# Side-chain swaps in a minibinder for an alpha/beta hydrolase-like protein

The target is a KANL3/Tex30 alpha/beta hydrolase-like domain-containing protein from Actinomycetota, or possibly one domain of it: MAEIRDLPTEQGPGRGHIYSADVPARADIVLGHGAGGGIGAADLMLLASSLPGHGYRVILIEQPWKVAGRKIAGRPPTLDAAWLPMLAGLDLSDRVVVGGRSAGARVACRTAYDVGASGVLCLSFPLHPPGKPESSRAHELRAPGERGIPVRVIQGRADPFGTPAEVRAELANPEWVIEVAGAHSFGRRPIDVLDAALAVLPALIGADA

The starting design is a 65-residue minibinder: MRIGDKGVVEVQDEDSNEEDGRYYYYFALESDGKTYFFVVSVSEDDFTEDVLLRLLREKVDEILR

The predicted pose of the binder on its target:
């Protein structure tokens, strides 16, 4: 199903798992994984298997630490440092949505301008550590918009890293946050995440102009 | 990741802090139907995976007694 591509970095090889759409694709959707579950997370797998039928090429990015079989990412700055050359090593469309789940969403937000992203899709953005709202990453969430890059967030109702209400308070438009059932890993219904992604992707690949 | 018979721990997020020169790792621990969220920090100068894993095990032991 997926075409697998090795993506060399100074932190070792990462991997791209490419799910092709019909040609020509409307856009490329490049998604990173979280700190624990890799690309096998239910939401990432459903998006990768389903979005191509809607005209999107999907690329799931496996970080070098995960390819190496480690259980914990190394030094935190290496996440962005690996992501940038991995994306540069892909033949991406002019219309590229970058995104990911949890830590991967943070990487996408921080690097969106540098990779030339058309938009950012966040799955379970970790706004703050549980119980520590003062240790906020709102500045990362807002960074793409400050450079004119639209952001959309799919967030679980009971997410301890930030409720939909908390995330909405950090963005100019509360409609940019779609609430779904569940917590940080969402719930038992990955279809809800797919439906939300389908609803927001047109805004992320360009205006309706 | 399983920590002996004590439970399953999973890293949820991480940060680096230039002001104090430390890395921060945020974990969830599942044990006996309860979820504990906690943080382990390591100096950038002292960082290795082995140091992080040792500190992680010490913290889990402290939480679960």
């Amino acid at each position: 199903m997926a075409e697998i591509r090795d993506l060399p970095t100074e932190q070792g090889p990462g991997r791209g798992h490419i799910y092709s759409a019909d040609v020509p694709a409307r856009a490329d959707i490049v998604l990173g994984h979280g700190a624990g579950g890799g690309i096998g997370a239910a939401d990432l797998m459903l998006l990768a298997s389903s979005l191509p039928g809607h005209g999107y090429r999907v690329i799931l990015i496996e970080q070098p630490w995960k390819v190496a079989g480690r259980k914990i990412a190394g030094r935190p700055p290496t996440l962005d440092a690996a992501w940038l050359p991995m994306l540069a090593g892909l033949d991406l469309s002019d219309r590229v949505v970058v995104g990911g789940r949890s830590a991967g969403a943070r990487v996408a937000c921080r690097t969106a301008y540098d990779v030339g992203a058309s938009g950012v899709l966040c799955l379970s953005f970790p706004l703050h550590p549980p119980g520590k709202p003062e240790s906020s990453r709102a500045h990362e969430l807002r960074a793409p918009g400050e450079r004119g890059i639209p952001v959309r967030v799919i967030q679980g109702r009971a997410d301890p890293f930030g409720t939909p209400a908390e995330v909405r308070a950090e963005l100019a438009n509360p409609e940019w946050v779609i609430e779904v059932a569940g917590a940080h890993s969402f719930g038992r219904r990955p279809i809800d995440v797919l439906d939300a992604a389908l609803a927001v992707l047109p805004a992320l690949i360009g205006a309706d102009a | 990741m399983r920590i002996g018979d004590k439970g399953v721990v999973e890293v949820q997020d991480e940060d680096s802090n230039e002001e104090d020169g430390r890395y921060y790792y945020y974990f969830a621990l599942e044990s006996d139907g309860k979820t504990y969220f906690f943080v382990v920090s390591v100096s950038e100068d002292d960082f290795t995976e082995d140091v992080l894993l040792r500190l992680l095990r010490e913290k889990v032991d402290e939480i679960l007694r």

The site is mostly loops. One stretch of the target runs from R70 through I72 to P77, and the binder also meets target A35, G36, S102, the arginines R106 and R137, and a nonpolar patch of P126, P129, P130, P160 and F161. The binder makes most of its contacts through its second and third strands.

Every structure and outcome here is a computer model's reading of the interface, with nothing measured in a lab. Each swap changes a binder residue in the current lead, the best design so far.

What does D15->W/Y23->M/Y26->M do to the starting design? It comes out far behind in the prediction. Binder D15 forms salt bridges with target R106 and R137, Y23 hydrogen-bonds to target R75 and lies along P76 and P77, and Y26 rests on target P129. The new design cannot be placed reliably, so there are no new contacts to compare and no single swap to blame.

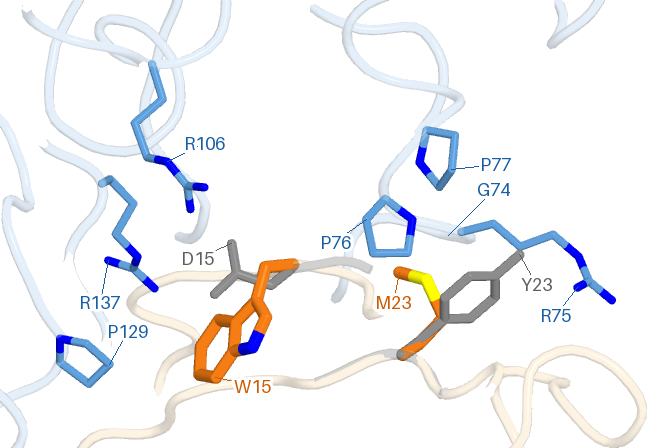
Y23->M and D15->W laid onto the earlier pose near target R75, P76, R106 and R137, with old side chains gray, new ones orange and target residues blue. The close-ups each come from a single predicted structure, whose polar contacts are dashed; only those that persist from model to model count as bonds in the text.

How does Q12->I/D13->I/L52->I fare? It is inferior by the score. The binder shifts, and its E14 takes over from position 12 at target S102 and F161. Position 13 gives up its salt bridges to target R106 and R137 for contact with A35, G36 and I72, including a backbone hydrogen bond to G36. Binder I52 meets target I72 as the leucine does.

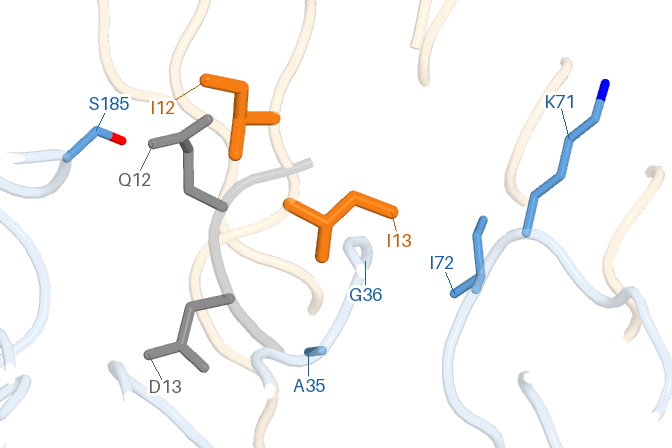
D13->I and Q12->I near target A35, G36, I72 and S185, with the old binder laid onto the new pose.

What about E14->P? The prediction is about level, so the starting design remains the current lead. Proline keeps the backbone hydrogen bond to target R106 and the contact with P76, while trading L79 for A35. The glutamate's charge appears dispensable here.

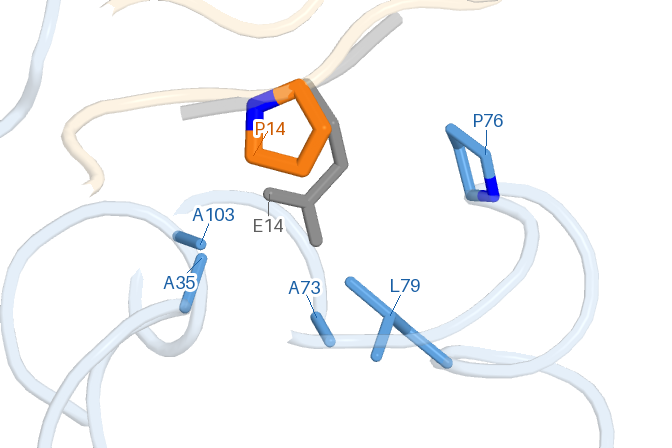
E14->P beside target A35, P76 and L79.

Where does D15->E/F27->M/F37->I land? Far behind in the prediction. The longer acid at binder position 15 pairs with target R137 but no longer with R106. Binder M27 loses the ring's contact with target I72, and I37 keeps target P130 but misses P160. Charge pairing and nonpolar contact both thin out, and either could account for the drop.

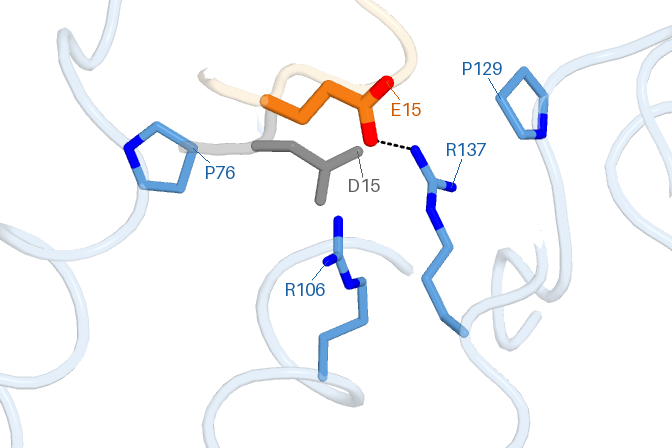
D15->E with target R106 and R137.

Does L56->V make a difference? By the score, essentially none, and the swap is not kept. Neither side chain at this position in the binder's helix holds a lasting contact with the target.

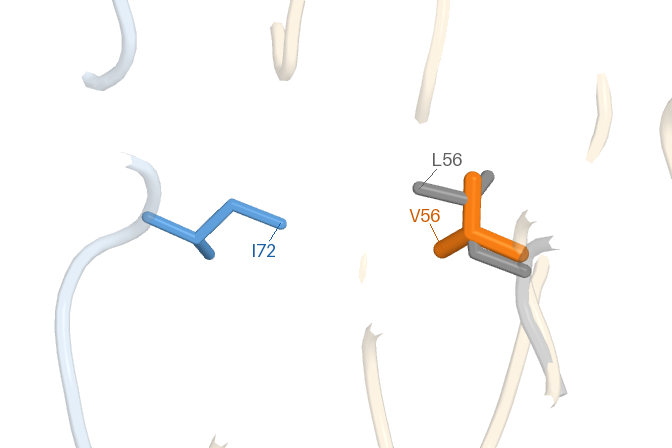
L56->V with target I72.

What happens with D13->M? This design comes out ahead in the prediction and becomes the current lead. The pose moves, and position 13 leaves target R106, P126 and R137 to lie against A35 and I72, its backbone hydrogen-bonding to that of G36. Binder E14 replaces Q12 at target S102 and F161.

A flexible, nonpolar methionine plausibly suits these new neighbors. Yet isoleucine makes similar contacts in the earlier, inferior triple swap, so the contacts alone do not explain the gain.

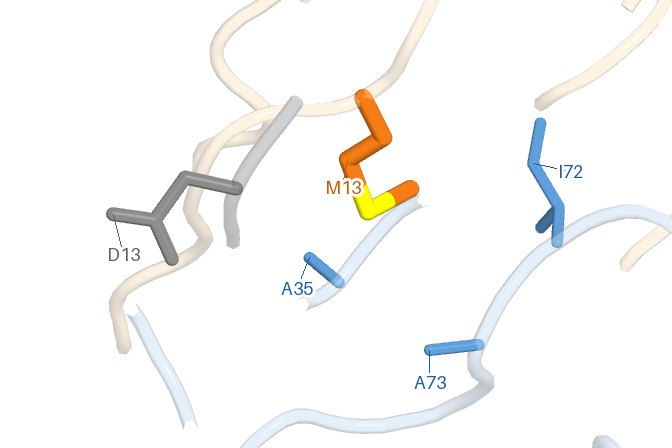
D13->M near target A35, I72 and A73, with the old binder laid onto the new pose.

With M13 in place, how does Q12->I/E14->S/L56->M do? It is superior by the score, and all three swaps carry forward into the current lead. The second strand returns to roughly its original partners. Binder I12 sits against target F161 and H184 with a backbone hydrogen bond to S102, while the backbone of binder S14 bonds to target R106. M56 has no lasting contact.

Binder M13 now settles among target P126, H128, P129, R137 and F161. Covering these rings with adjacent nonpolar side chains is a plausible source of the gain, though no one swap can take the credit.

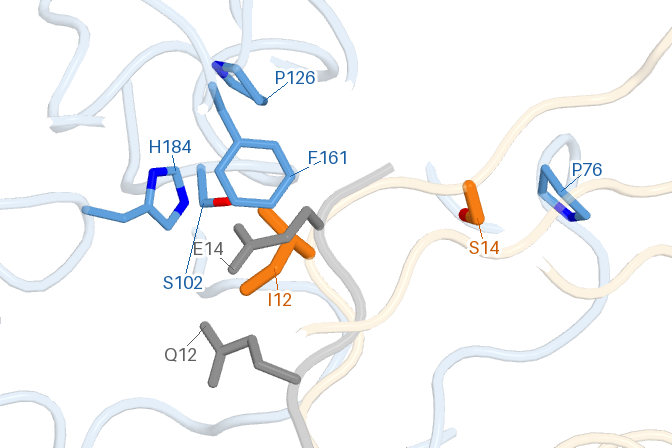
Q12->I and E14->S near target P76, S102, F161 and H184, with the old binder laid onto the new pose.

What is the effect of Y25->N? The design falls far behind in the prediction. Tyrosine, on the binder's third strand, leans on target I72 and hydrogen-bonds to the backbone of G74, whereas asparagine only grazes I72. Binder Y23 picks up bonds to that loop, but these do not make up the difference. Asparagine probably lacks the reach and broad surface that tyrosine offers.

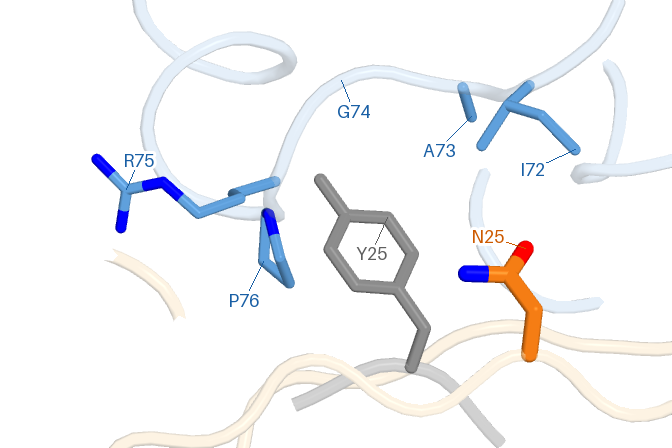
Y25->N beside the target stretch from I72 to P76.

And N17->D? It scores about the same and is not carried forward. Binder position 17 has no persistent target contact before or after, so the added charge seems to have nothing to act on.

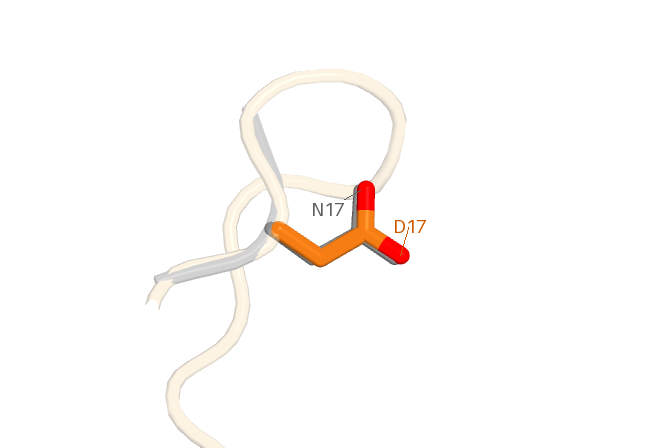
N17->D, with no target residue close enough to draw.

How does V11->A/S16->Y/D45->K compare? It is far inferior by the score. Binder A11 still meets target A35 and I72, though with a smaller side chain, while Y16 and K45 find no stable partner. Nearby, target R106 loses its hydrogen bond to binder S14 and its salt bridge to D15, suggesting that the second strand is less well seated.

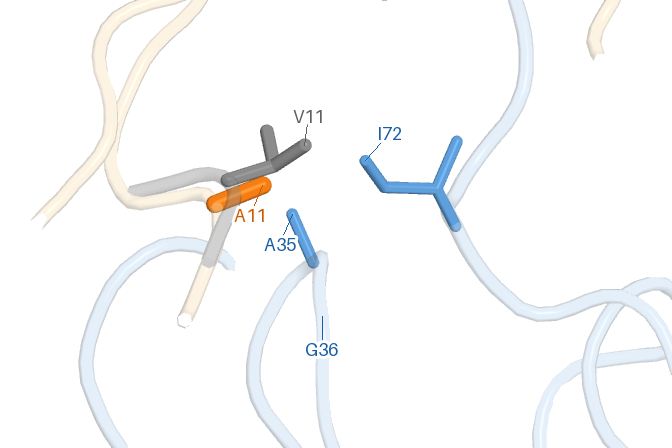
V11->A with target A35, G36 and I72.

What comes of F37->I/E49->D/L52->G? The prediction puts it far behind the current lead. Binder I37 keeps target P160 but loses P130 and F161. Binder D49 still touches target R70 and bonds to the K71 backbone, but the salt bridge is gone. Binder G52 hardly reaches target I72, and glycine may also destabilize the helix. Any of these smaller residues could contribute.

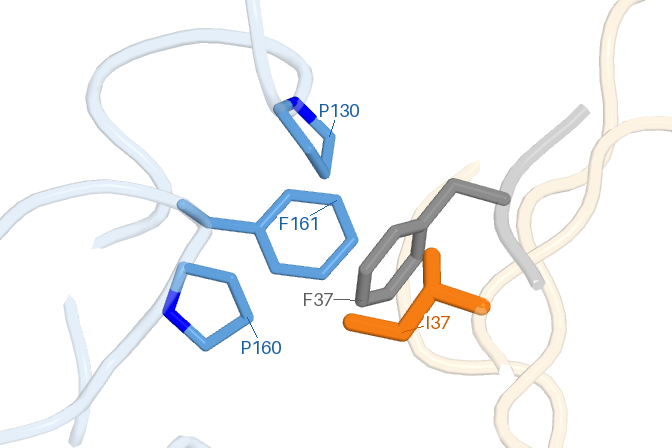
F37->I against target P130, P160 and F161.

Does Y26->T change the picture? The two designs are about even in the prediction, and the current lead stays. Threonine only brushes target P129, where the tyrosine rests, and binder Y25 moves its contact from target I72 to P76. The ring at position 26 seems to add little.

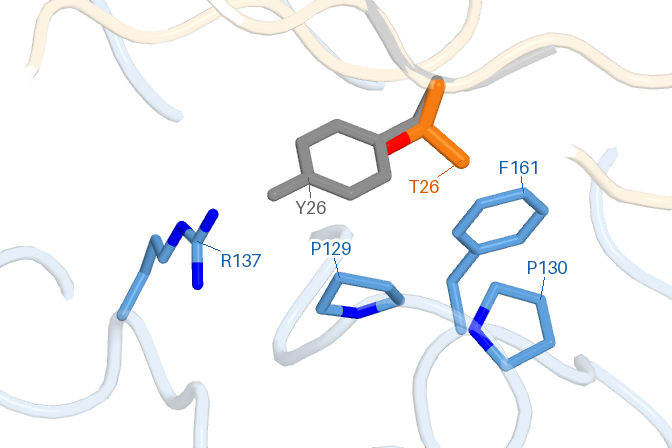
Y26->T near target P129, P130 and F161.

Where does I12->L/S14->P/F37->W come out? Far behind in the prediction. Binder L12 and W37 keep their predecessors' partners, and P14 retains the backbone bond to target R106 while adding A35, P76 and A103. The contacts do not explain this loss. Proline at 14 is tolerated in the starting design, although its neighbors there are different.

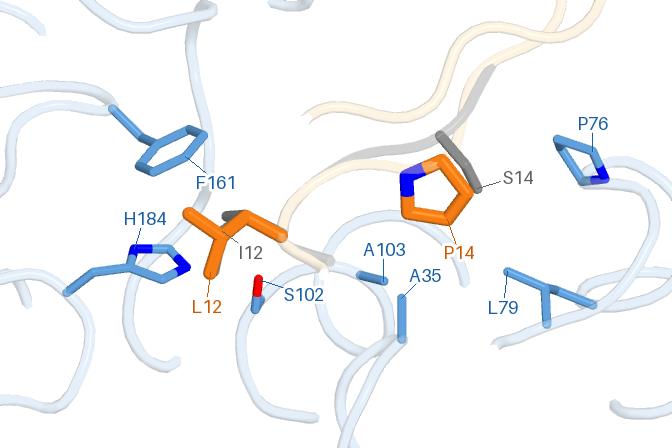
I12->L and S14->P among target A35, P76, S102, F161 and H184.

What does S16->T/Y25->D/L52->D bring? A design that is far inferior by the score. Binder T16 stays at the fringe of the interface, D25 and D52 only skim target I72, and the tyrosine's bond to target G74 disappears. Placing acids beside a nonpolar isoleucine is probably costly, and the result agrees with the loss from Y25->N alone.

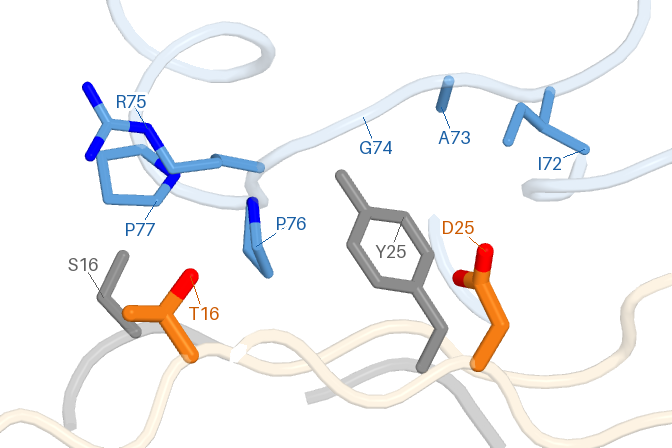
Y25->D and S16->T along the target stretch from I72 to P77.

How about I12->Y/S16->P/F37->Y? It trails far behind in the prediction. Both tyrosines keep the earlier nonpolar contacts, but binder Y12 trades the backbone bond to target S102 for a hydrogen bond to S185. Binder P16 lies against target R75 and P76, and S14 loses its bond to target R106. The missing backbone bonds may matter more than the added contacts.

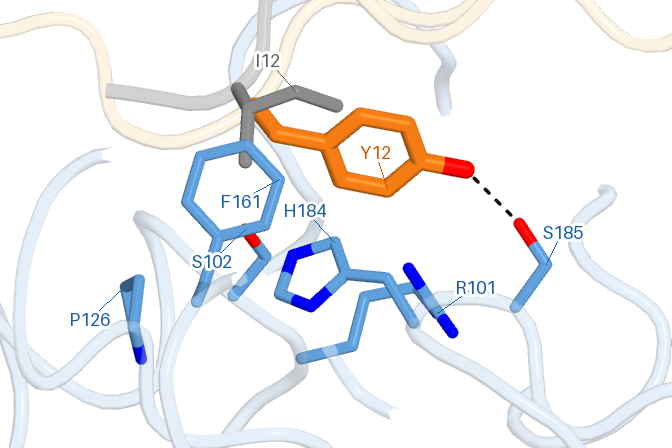
I12->Y with target S102, F161, H184 and S185.

What follows from S14->E/F47->Y/E49->Q? By the score, it is far inferior to the current lead. Binder E14 keeps the backbone bond to target R106 and adds P76 and L79. Binder Y47 stays against target G74 and R75 but loses its backbone bond to R75. Neutral Q49 bonds to the backbone of target I72 and gives up the R70 salt bridge. That bridge also disappears in the design containing E49->D, which makes it a suspect, though neither swap is tested alone.

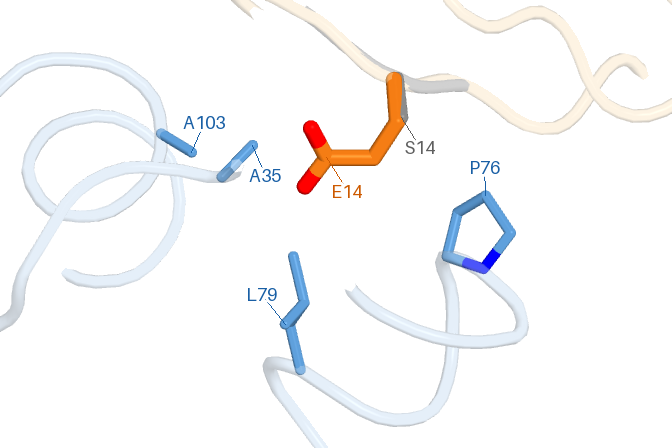
S14->E near target A35, P76 and L79.

The best design overall carries Q12->I/D13->M/E14->S/L56->M. It comes out far ahead of the start in the prediction, with a confidently modelled interface.

Its sequence is: MRIGDKGVVEVIMSDSNEEDGRYYYYFALESDGKTYFFVVSVSEDDFTEDVLLRLMREKVDEILR

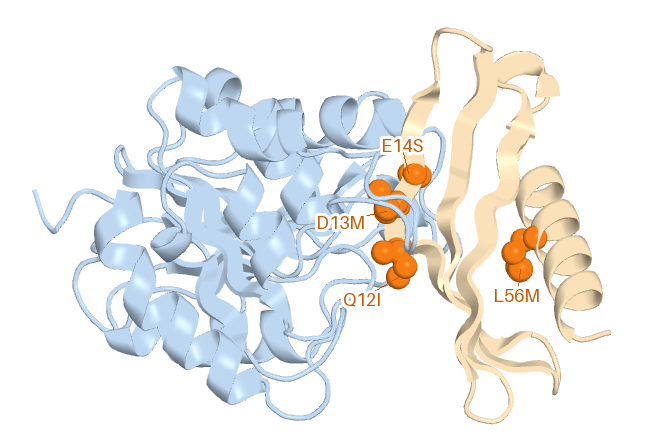
The whole final complex, with the target pale blue, the binder pale orange and the side chains that differ from the start as orange spheres.

So what does this target want from a binder? The predictions favor a strand whose backbone hydrogen-bonds to target S102 and R106 and whose side chains present a nonpolar run. Binder V11 lies on target A35 and I72, I12 on target F161 and H184, and M13 among target P126, H128 and P129. A small S14 follows, then D15, an acid paired with target R106 and R137. Only M13 brings a gain as a single swap, and I12 also appears in an inferior design, so these choices are best read as a set.

Around target I72, the predictions favor large, mostly nonpolar side chains. The clearest case is binder Y25, which also bonds to the target backbone at G74. Combined swaps give weaker support for keeping binder F27 and L52 there, F37 on target P130, P160 and F161, and E49 opposite target R70. Binder Y23 and F47 complete the contact around target R75, while binder positions 17, 26 and 56 tolerate the single swaps tried.

The predictions disfavor small or acidic replacements around target I72 and designs that break the pairing of binder D15 with target R106 or binder E49 with target R70. Extra bulk is no safe bet either, since the designs with a larger ring at binder position 12 or 37 come out far behind.